Interviewer: The target is a thioredoxin domain-containing protein from Pseudomonadota: MLAAALCSAALLAACSHHDAPWQLTDVSGHLPDLDFTLTGDDGKPVTGDAFRGDTTLVYFGYTHCPDVCPETMARLMQVLGKLGPDAQRVRILFVTVDPARDTPQALHDYVGAFDAQHARGLTGSDAQIKGLAQRYRVAYQMEKRDPNGNYDVTHSSAVYIFDAQGHARLLATDQNTPDQIAQDLRRIIEVRS

The starting antibody Fv, with heavy (HC) and light (LC) chains each numbered sequentially, is: VH: QVQLVQSGPEVKKPGASVKVSCKASGYTFTDYVISWVRQAPGQGLEWLGWINPDDGVPNYAQKFQGRVTMTTDTSTSTASMELRSLRSDDTAVYYCARDPSGYYDYDDEDDEDDEFPWGQGTLVTVSS VL: DIQMTQSPVSLSASVGDRVTITCRASQSIEGYYNWYQQKPGRAPKLLIYYNGKFQTGGPSRFSGRGSETEFSLTISSLQPEDFATYYCQQSLILPDTFGQGTKLEIK

Backbone model:
Amino acid sequence: MLAAALCSAALLAACSHHDAPWQLTDVSGHLPDLDFTLTGDDGKPVTGDAFRGDTTLVYFGYTHCPDVCPETMARLMQVLGKLGPDAQRVRILFVTVDPARDTPQALHDYVGAFDAQHARGLTGSDAQIKGLAQRYRVAYQMEKRDPNGNYDVTHSSAVYIFDAQGHARLLATDQNTPDQIAQDLRRIIEVRS
Amino acid sequence: QVQLVQSGPEVKKPGASVKVSCKASGYTFTDYVISWVRQAPGQGLEWLGWINPDDGVPNYAQKFQGRVTMTTDTSTSTASMELRSLRSDDTAVYYCARDPSGYYDYDDEDDEDDEFPWGQGTLVTVSS
Amino acid sequence: DIQMTQSPVSLSASVGDRVTITCRASQSIEGYYNWYQQKPGRAPKLLIYYNGKFQTGGPSRFSGRGSETEFSLTISSLQPEDFATYYCQQSLILPDTFGQGTKLEIK
């Protein structure tokens, strides 16, 4: 009885050791590969293929976002710090949901204030932004303008994580800490190599 | 007013194929994903897949992979779903729906209109 | 596939009651969920959809709340037209999946 119980416990521990759970939401095999054609913050066209070989983090935001976008970008900067040298393998794409106000230059200035080395702003036509958002089931809604013509955009807070082959792997939200994100990113980077 | 109108009911034998059409109106057809969902008699809802009319690329539930084809015709604003190798357990009402994922402009926002309607449904009966 | 488990499977209530229907996902869906109402012989109707944040899509008496795996639909003051079957759906991880439904009946 004791010997059989100990053997069962050992087997359960071995199984869990091989299939350690992700800290982030695992979307592997459930979302499409990284694929788009957009305009970079240097004003030049850019495709998803440009990011093959890197671990790519995609965030849908806009520069007039008062709180959640700056907080998300700041959290991703902490993640890069925790990654140390592995951060060289990481790209952060800030995709605007507000292309009418977010010109290439506006995005360049915005993302550059956080990290000019790893972060890149992406914009495009309304059709290009809609297409990418629909591809990843991201919804966004421009709210009614106030009397001064200002408006907010309701949008997803998620960060989509793609591996070096462009496969969707993980999703992070404001519920995930920089430590959790960094820990899982290291696993994604290591599997690539 | 956003509207999805489906083709009429079908009676098929096992092994046959069926094609259900869904004509969209009241919006720019290429701006929204169309989902296909079915409901067997007395049962819940089952998702078959979706198609993005902008690029014509579908995504199918694994259960239907190999038996289903979803297409769009942008010139007629029509989405179609074909299910092949029919079995009796494919008997269901098939719905198309404008998927709420994606984008809508504040200019298109109208409190009086249903922005994400489902089609009226198409009964497909598979019997020998 | 993500399994969506609704509770209760059926519920009896009176006009004016506050009712809550719960849905649990087998894995985090990060708030990407919808709620549908379906009356007999009719197509489902979208009530609530979620764009990474809670959004209401129906009469103000319907509200959604939730976390990454557990979320609910609340009807604050039940009306005669609210007696129907309600379905939750996750829309983050393909294939989309629905709960088995909750039938709301008049008491």

Designer: All structures and mutation effects here are computed predictions, not measurements.

Interviewer: The first step puts tryptophan in place of HC Gly102 and leucine in place of HC Tyr106, both in CDR-H3. What do the originals touch?

Designer: The glycine's backbone hydrogen-bonds to target Val138, and the tyrosine contacts target Met142 and Arg145. The variant is a far poorer predicted binder. No reliable pose emerges, so neither mutation can be singled out.

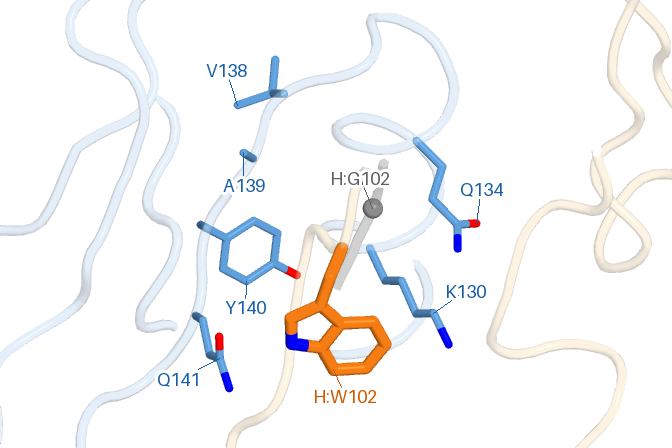
Tryptophan replacing HC Gly102 near target Val138 and Tyr140, with the old residue gray, the new orange and the target blue. In every panel, a dashed line is a polar contact in that particular model; some don't hold up in repeat predictions, and the text doesn't count them.

Interviewer: What about aspartate for HC Tyr103, arginine for HC Tyr106 and leucine for LC Ile93?

Designer: Tyr103 grazes target Tyr140, and Ile93 rests against target Val27 and His30. This is a much better predicted binder and becomes the parent. Asp103 pairs with target Lys130, Arg106 pairs with target Glu143 and bonds to Met142's backbone, and Leu93 keeps the old contacts. Complementary charges may help.

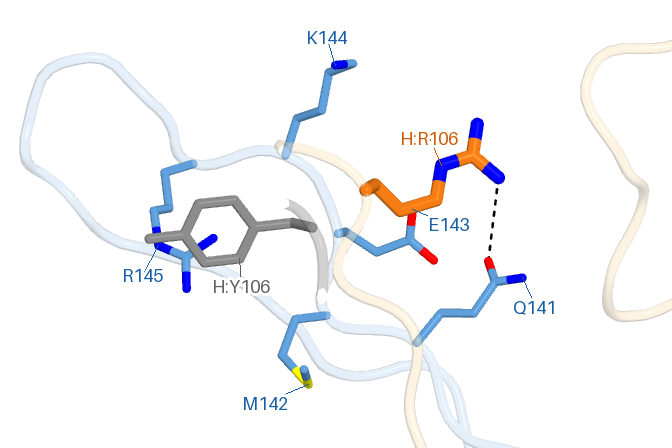
Arginine replacing HC Tyr106 beside target Met142 and Glu143.

Interviewer: Suppose tyrosine returns in place of HC Arg106, and isoleucine in place of LC Leu93?

Designer: Giving up that arginine and leucine yields a far poorer predicted binder. Tyr106 touches only target Lys144, and Ile93 only His30. Since HC Asp103 remains, it seems insufficient to explain the earlier gain.

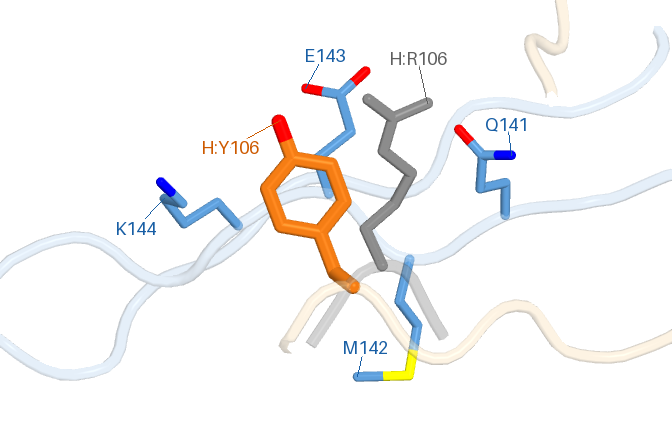
Tyrosine replacing HC Arg106 near target Glu143 and Lys144.

Interviewer: Next come tyrosine for HC Asp31, tryptophan for HC Asp99, serine for HC Asp105 and isoleucine for LC Leu93.

Designer: The aspartates pair with target Lys130, Arg137 and Arg145, respectively. The result is a much poorer predicted binder. Ile93 still reaches target Val27 and His30, but all three salt bridges vanish, a likelier cause.

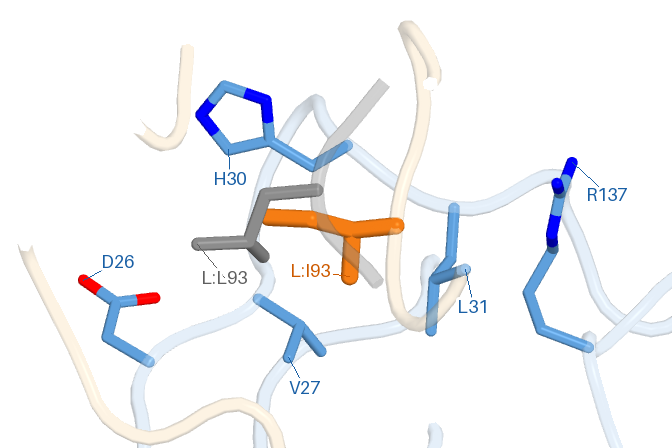
Isoleucine replacing LC Leu93 beside target Val27 and His30.

Interviewer: And glutamine in place of both HC Tyr104 and LC Phe54?

Designer: Tyr104 makes backbone bonds with target Tyr140 and Met142, while Phe54, in CDR-L2, lies against target Ala139, Gln141, Thr154 and His155. That makes a far poorer predicted binder. The pose shifts, those bonds disappear and Gln54 loses contact. Flexible, polar glutamine probably cannot supply the same packing.

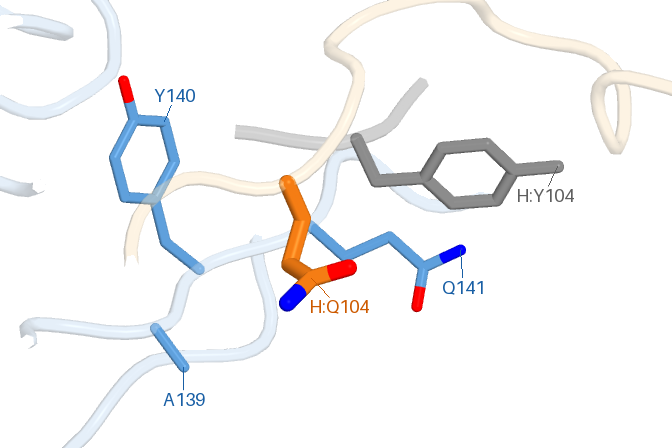
Glutamine replacing HC Tyr104 near target Tyr140 and Gln141.

Interviewer: How about tyrosine for LC Glu30 and glycine for LC Ser91?

Designer: Glu30 hydrogen-bonds to target Thr25, and Ser91 brushes target Arg137. Again we get a much poorer predicted binder. Tyr30 bonds to target Ser157 instead, and Gly91's backbone to Arg137. CDR-H3 loses some contacts, but the cause is unclear.

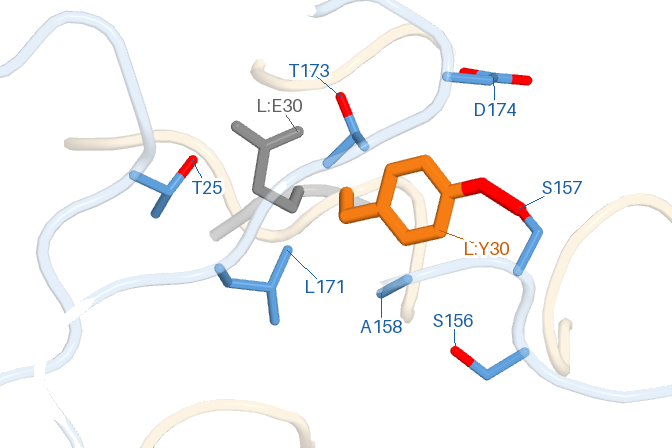
Tyrosine replacing LC Glu30 near target Thr25 and Ser157.

Interviewer: What happens with tyrosine back in place of HC Asp103, plus isoleucine for HC Tyr104?

Designer: Asp103 has its salt bridge to target Lys130, and Tyr104 its backbone bonds. The pair gives a better predicted binder, our new parent. Tyr103 lies against target Lys130, Tyr140 and Met142, so that salt bridge appears dispensable. Ile104 keeps both bonds, and its branched side chain may favor a strand-like shape.

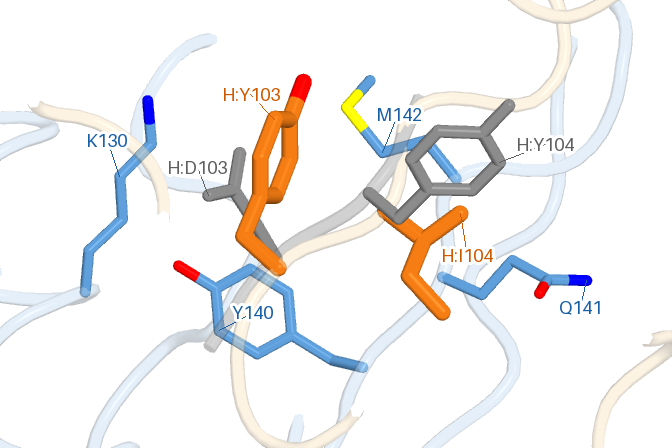
Tyrosine and isoleucine replacing HC Asp103 and Tyr104 beside target Lys130, Tyr140 and Met142.

Interviewer: Now tryptophan replaces HC Asp107, serine LC Glu30, and tyrosine LC Leu93.

Designer: Asp107 pairs with target Arg145, Glu30 contacts Thr25, Leu171 and Thr173, and Leu93 touches Val27 and His30. It is about as good a predicted binder, so the parent stays. Trp107 makes little contact, but Ser30 keeps the Thr25 bond and Tyr93 the packing, which may suffice.

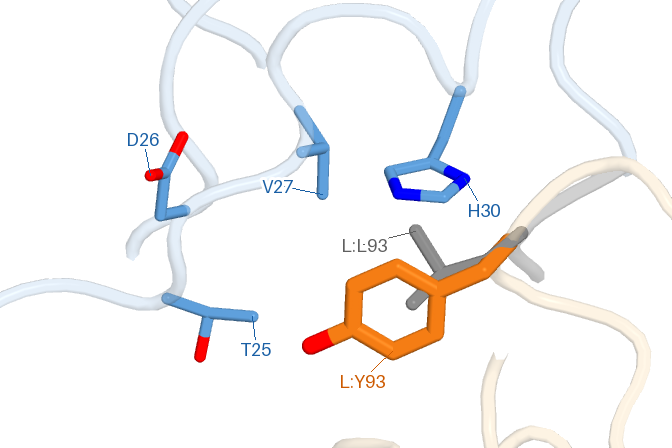
Tyrosine replacing LC Leu93 beside target Val27 and His30.

Interviewer: Then phenylalanine for HC Ile104, tryptophan for LC Tyr32 and methionine for LC Leu92?

Designer: Ile104 runs along the target strand, Tyr32 bonds to target Ser156 and Tyr160, and Leu92 touches Leu171. The predicted binder is essentially no better or poorer, and the parent stands. Phe104 retains one backbone bond, Trp32 bonds to target Arg137's backbone, and Met92 still meets Leu171. The exchanges may balance.

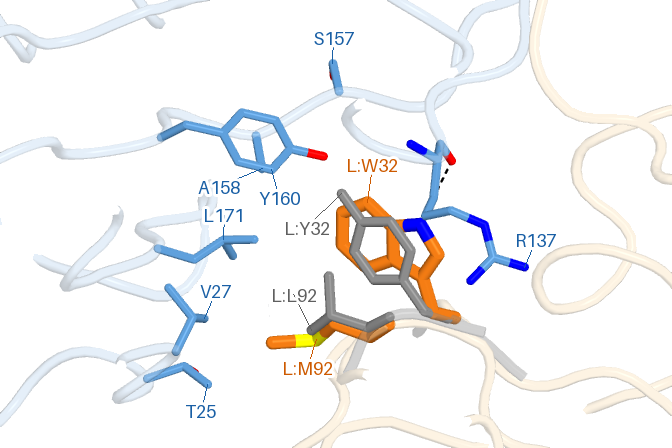
Tryptophan and methionine replacing LC Tyr32 and Leu92 near target Arg137 and Leu171.

Interviewer: What of aspartate for HC Gly102, with isoleucine for both LC Leu92 and Leu94?

Designer: Gly102 bonds to the backbones of target Val138 and Tyr140, Leu92 touches Leu171, and Leu94 contacts His30 and Arg137. A poorer predicted binder results. Asp102 trades both bonds for one to target Gln134, and both isoleucines lose packing. Either loss could matter.

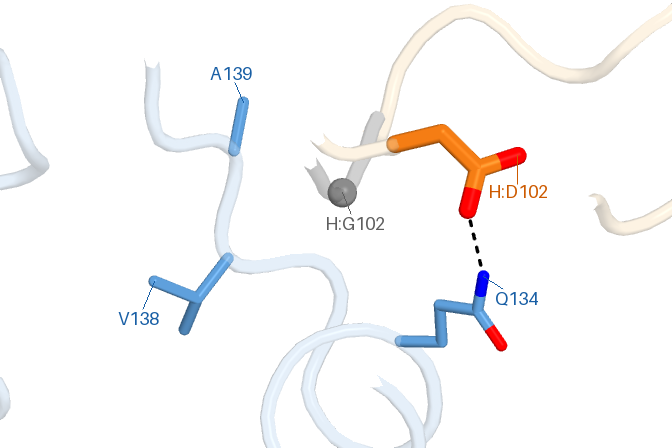
Aspartate replacing HC Gly102 near target Gln134 and Val138.

Interviewer: Another step brings leucine for HC Asn52, tyrosine for HC Asp54, glutamine for LC Tyr32 and phenylalanine for LC Leu94.

Designer: The two CDR-H2 residues hardly engage the target, while Tyr32 and Leu94 hold the contacts just described. Together the mutations make a better predicted binder, which becomes the parent. Leu52 meets target Gln134, Tyr54 makes no lasting contact, and Gln32 bonds to Arg137's backbone. Phe94 spreads across target His30, Leu31, Pro32 and Arg137. Broader packing plausibly helps, though no mutation is isolated.

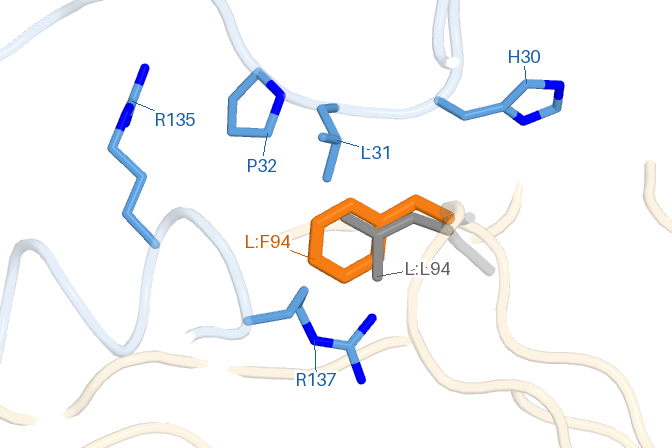
Phenylalanine replacing LC Leu94 beside target His30, Leu31, Pro32 and Arg137.

Interviewer: And tyrosine in place of HC Gly102, with threonine for LC Ser91?

Designer: Gly102 has its two backbone bonds, and Ser91 one to target Arg137. This predicted binder is poorer. Thr91 keeps its bond, but Tyr102 loses the one to target Val138 despite added packing, and several LC contacts go. A side chain here may crowd the fit.

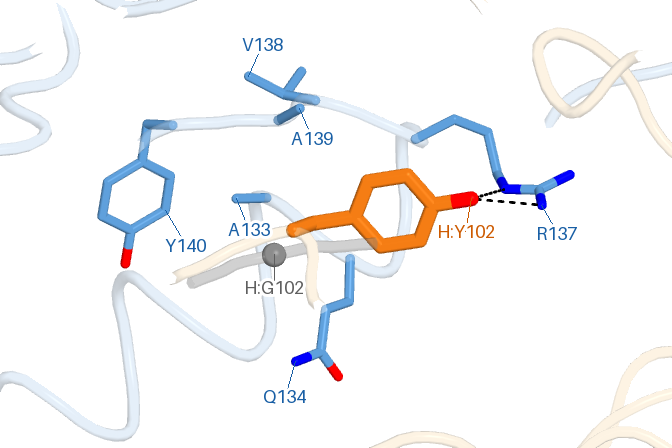
Tyrosine replacing HC Gly102 near target Gln134, Val138 and Tyr140.

Interviewer: Consider glycine for HC Asp31, tryptophan for HC Tyr54, phenylalanine for HC Tyr103 and isoleucine for LC Phe94.

Designer: Asp31 and Tyr103 contact target Lys130, Tyr54 is free, and Phe94 covers the target's His30 loop. The combination is a poorer predicted binder. Trp54 reaches target Gly131 and Phe103 still packs, but Gly31 and Ile94 keep only backbone bonds. The missing salt bridge and ring probably cost most.

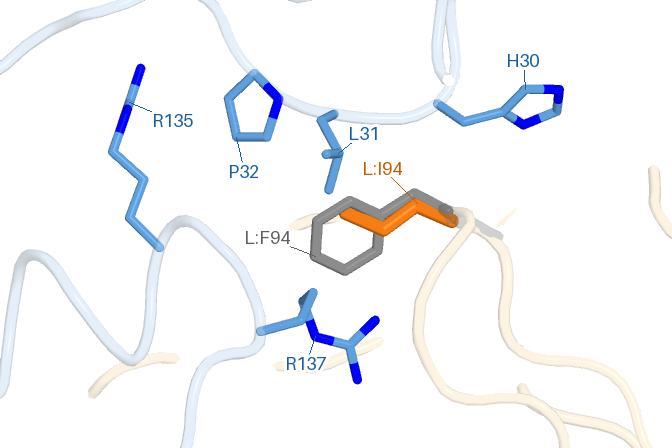
Isoleucine replacing LC Phe94 near target His30 and Pro32.

Interviewer: What about asparagine for HC Asp31, leucine for HC Arg106 and aspartate for LC Phe54?

Designer: Asp31 pairs with target Lys130 and Arg106 with Glu143, while Phe54 lies across the patch around Gln141. Here too, the predicted binder is poorer. The neutral replacements cannot form those salt bridges, and Asp54 loses contact, so the blame may be shared.

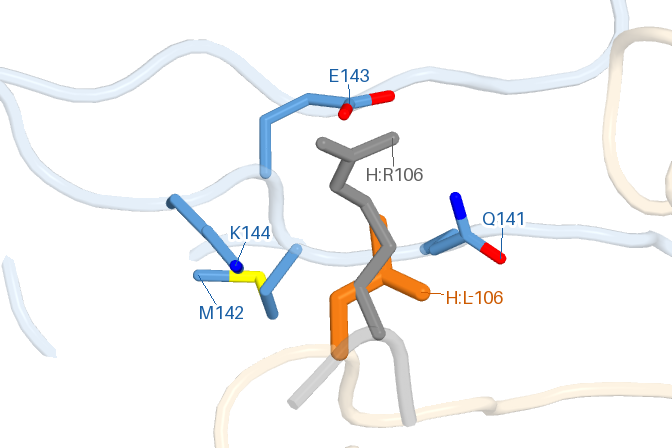
Leucine replacing HC Arg106 beside target Gln141 and Glu143.

Interviewer: Suppose that aspartate for LC Phe54 comes with proline for HC Ser101 instead?

Designer: Unlike the well-packed phenylalanine, Ser101 only skims target Gln134, Arg137 and Val138. The design is a poorer predicted binder. Neither newcomer holds contact. Proline may distort CDR-H3, but losing Phe54 is a recurring suspect.

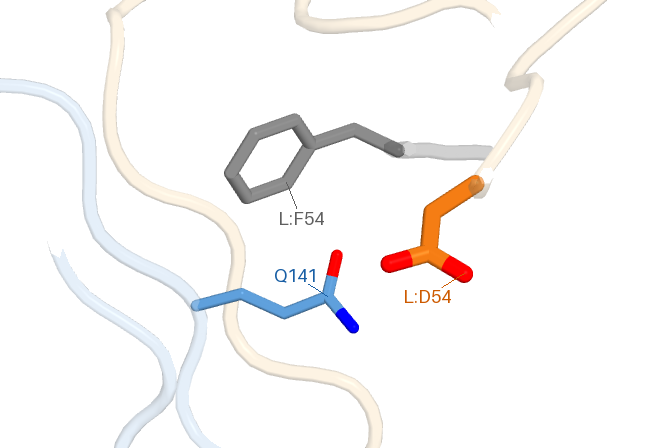
Aspartate replacing LC Phe54 near target Gln141, with the old binder laid onto the new pose.

Interviewer: Then phenylalanine for HC Leu52, arginine for LC Gln27 and glutamine for LC Tyr49?

Designer: Leu52 touches target Gln134, Gln27 bonds to Asp26's backbone, and the framework's Tyr49 rests on Ala139. They add up to a poorer predicted binder. Phe52 and Arg27 preserve their contacts, but Gln49 detaches and neighboring LC Tyr50 releases target Ser156. The missing ring may be responsible.

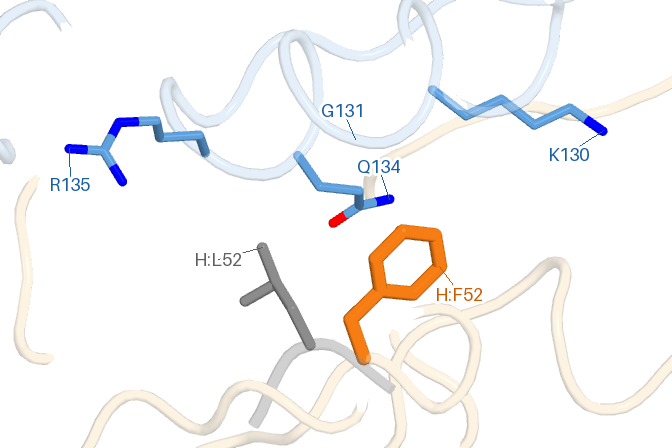
Phenylalanine replacing HC Leu52 near target Gly131 and Gln134.

Interviewer: And arginine for LC Tyr49, with histidine for LC Asp96?

Designer: Tyr49 sits on target Ala139, and Asp96 pairs with target Arg137. This one is a far poorer predicted binder. Arg49 makes no stable contact, and His96 scarcely reaches Arg137. Removing that arginine's negative partner probably compounds the lost packing.

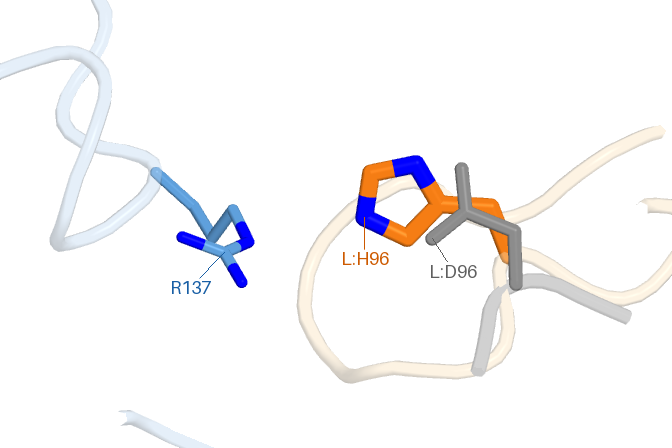
Histidine replacing LC Asp96 near target Arg137.

Interviewer: Which design comes out best overall?

Designer: The current parent, a far better predicted binder than the start. It carries HC Leu52, Tyr54, Ile104 and Arg106, with LC Gln32, Leu93 and Phe94: VH: QVQLVQSGPEVKKPGASVKVSCKASGYTFTDYVISWVRQAPGQGLEWLGWILPYDGVPNYAQKFQGRVTMTTDTSTSTASMELRSLRSDDTAVYYCARDPSGYIDRDDEDDEDDEFPWGQGTLVTVSS VL: DIQMTQSPVSLSASVGDRVTITCRASQSIEGQYNWYQQKPGRAPKLLIYYNGKFQTGGPSRFSGRGSETEFSLTISSLQPEDFATYYCQQSLLFPDTFGQGTKLEIK

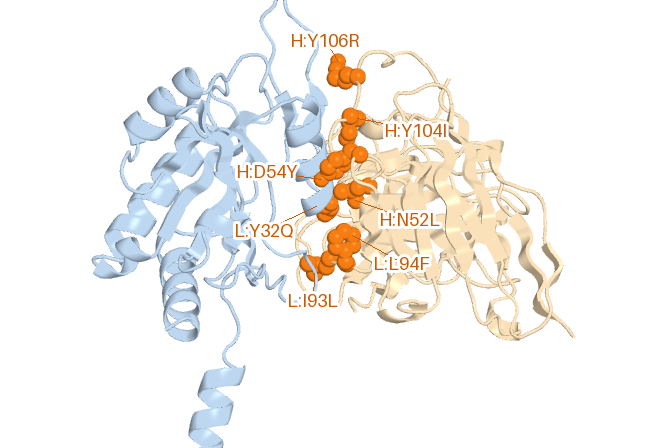
The final complex, with the target pale blue, the binder pale orange and side chains that differ from the start as orange spheres.

Interviewer: So what does this target want?

Designer: The predictions favor CDR-H3 pairing its backbone with target Val138 and Tyr140, using glycine at HC 102, an aromatic at 103 and a hydrophobic residue such as isoleucine at 104. They favor matched charges: HC Asp31 with target Lys130, HC Arg106 with Glu143, and LC Asp96 with Arg137. Rings suit LC 49 and 54, by target Ala139, and LC 94, over His30 to Pro32, with leucine or tyrosine at LC 93.

They disfavor side chains at HC 102, removal of those charges, glutamine or charged residues at LC 49 and 54, and isoleucine at LC 94. Because the mutations come in groups, each single preference remains an inference.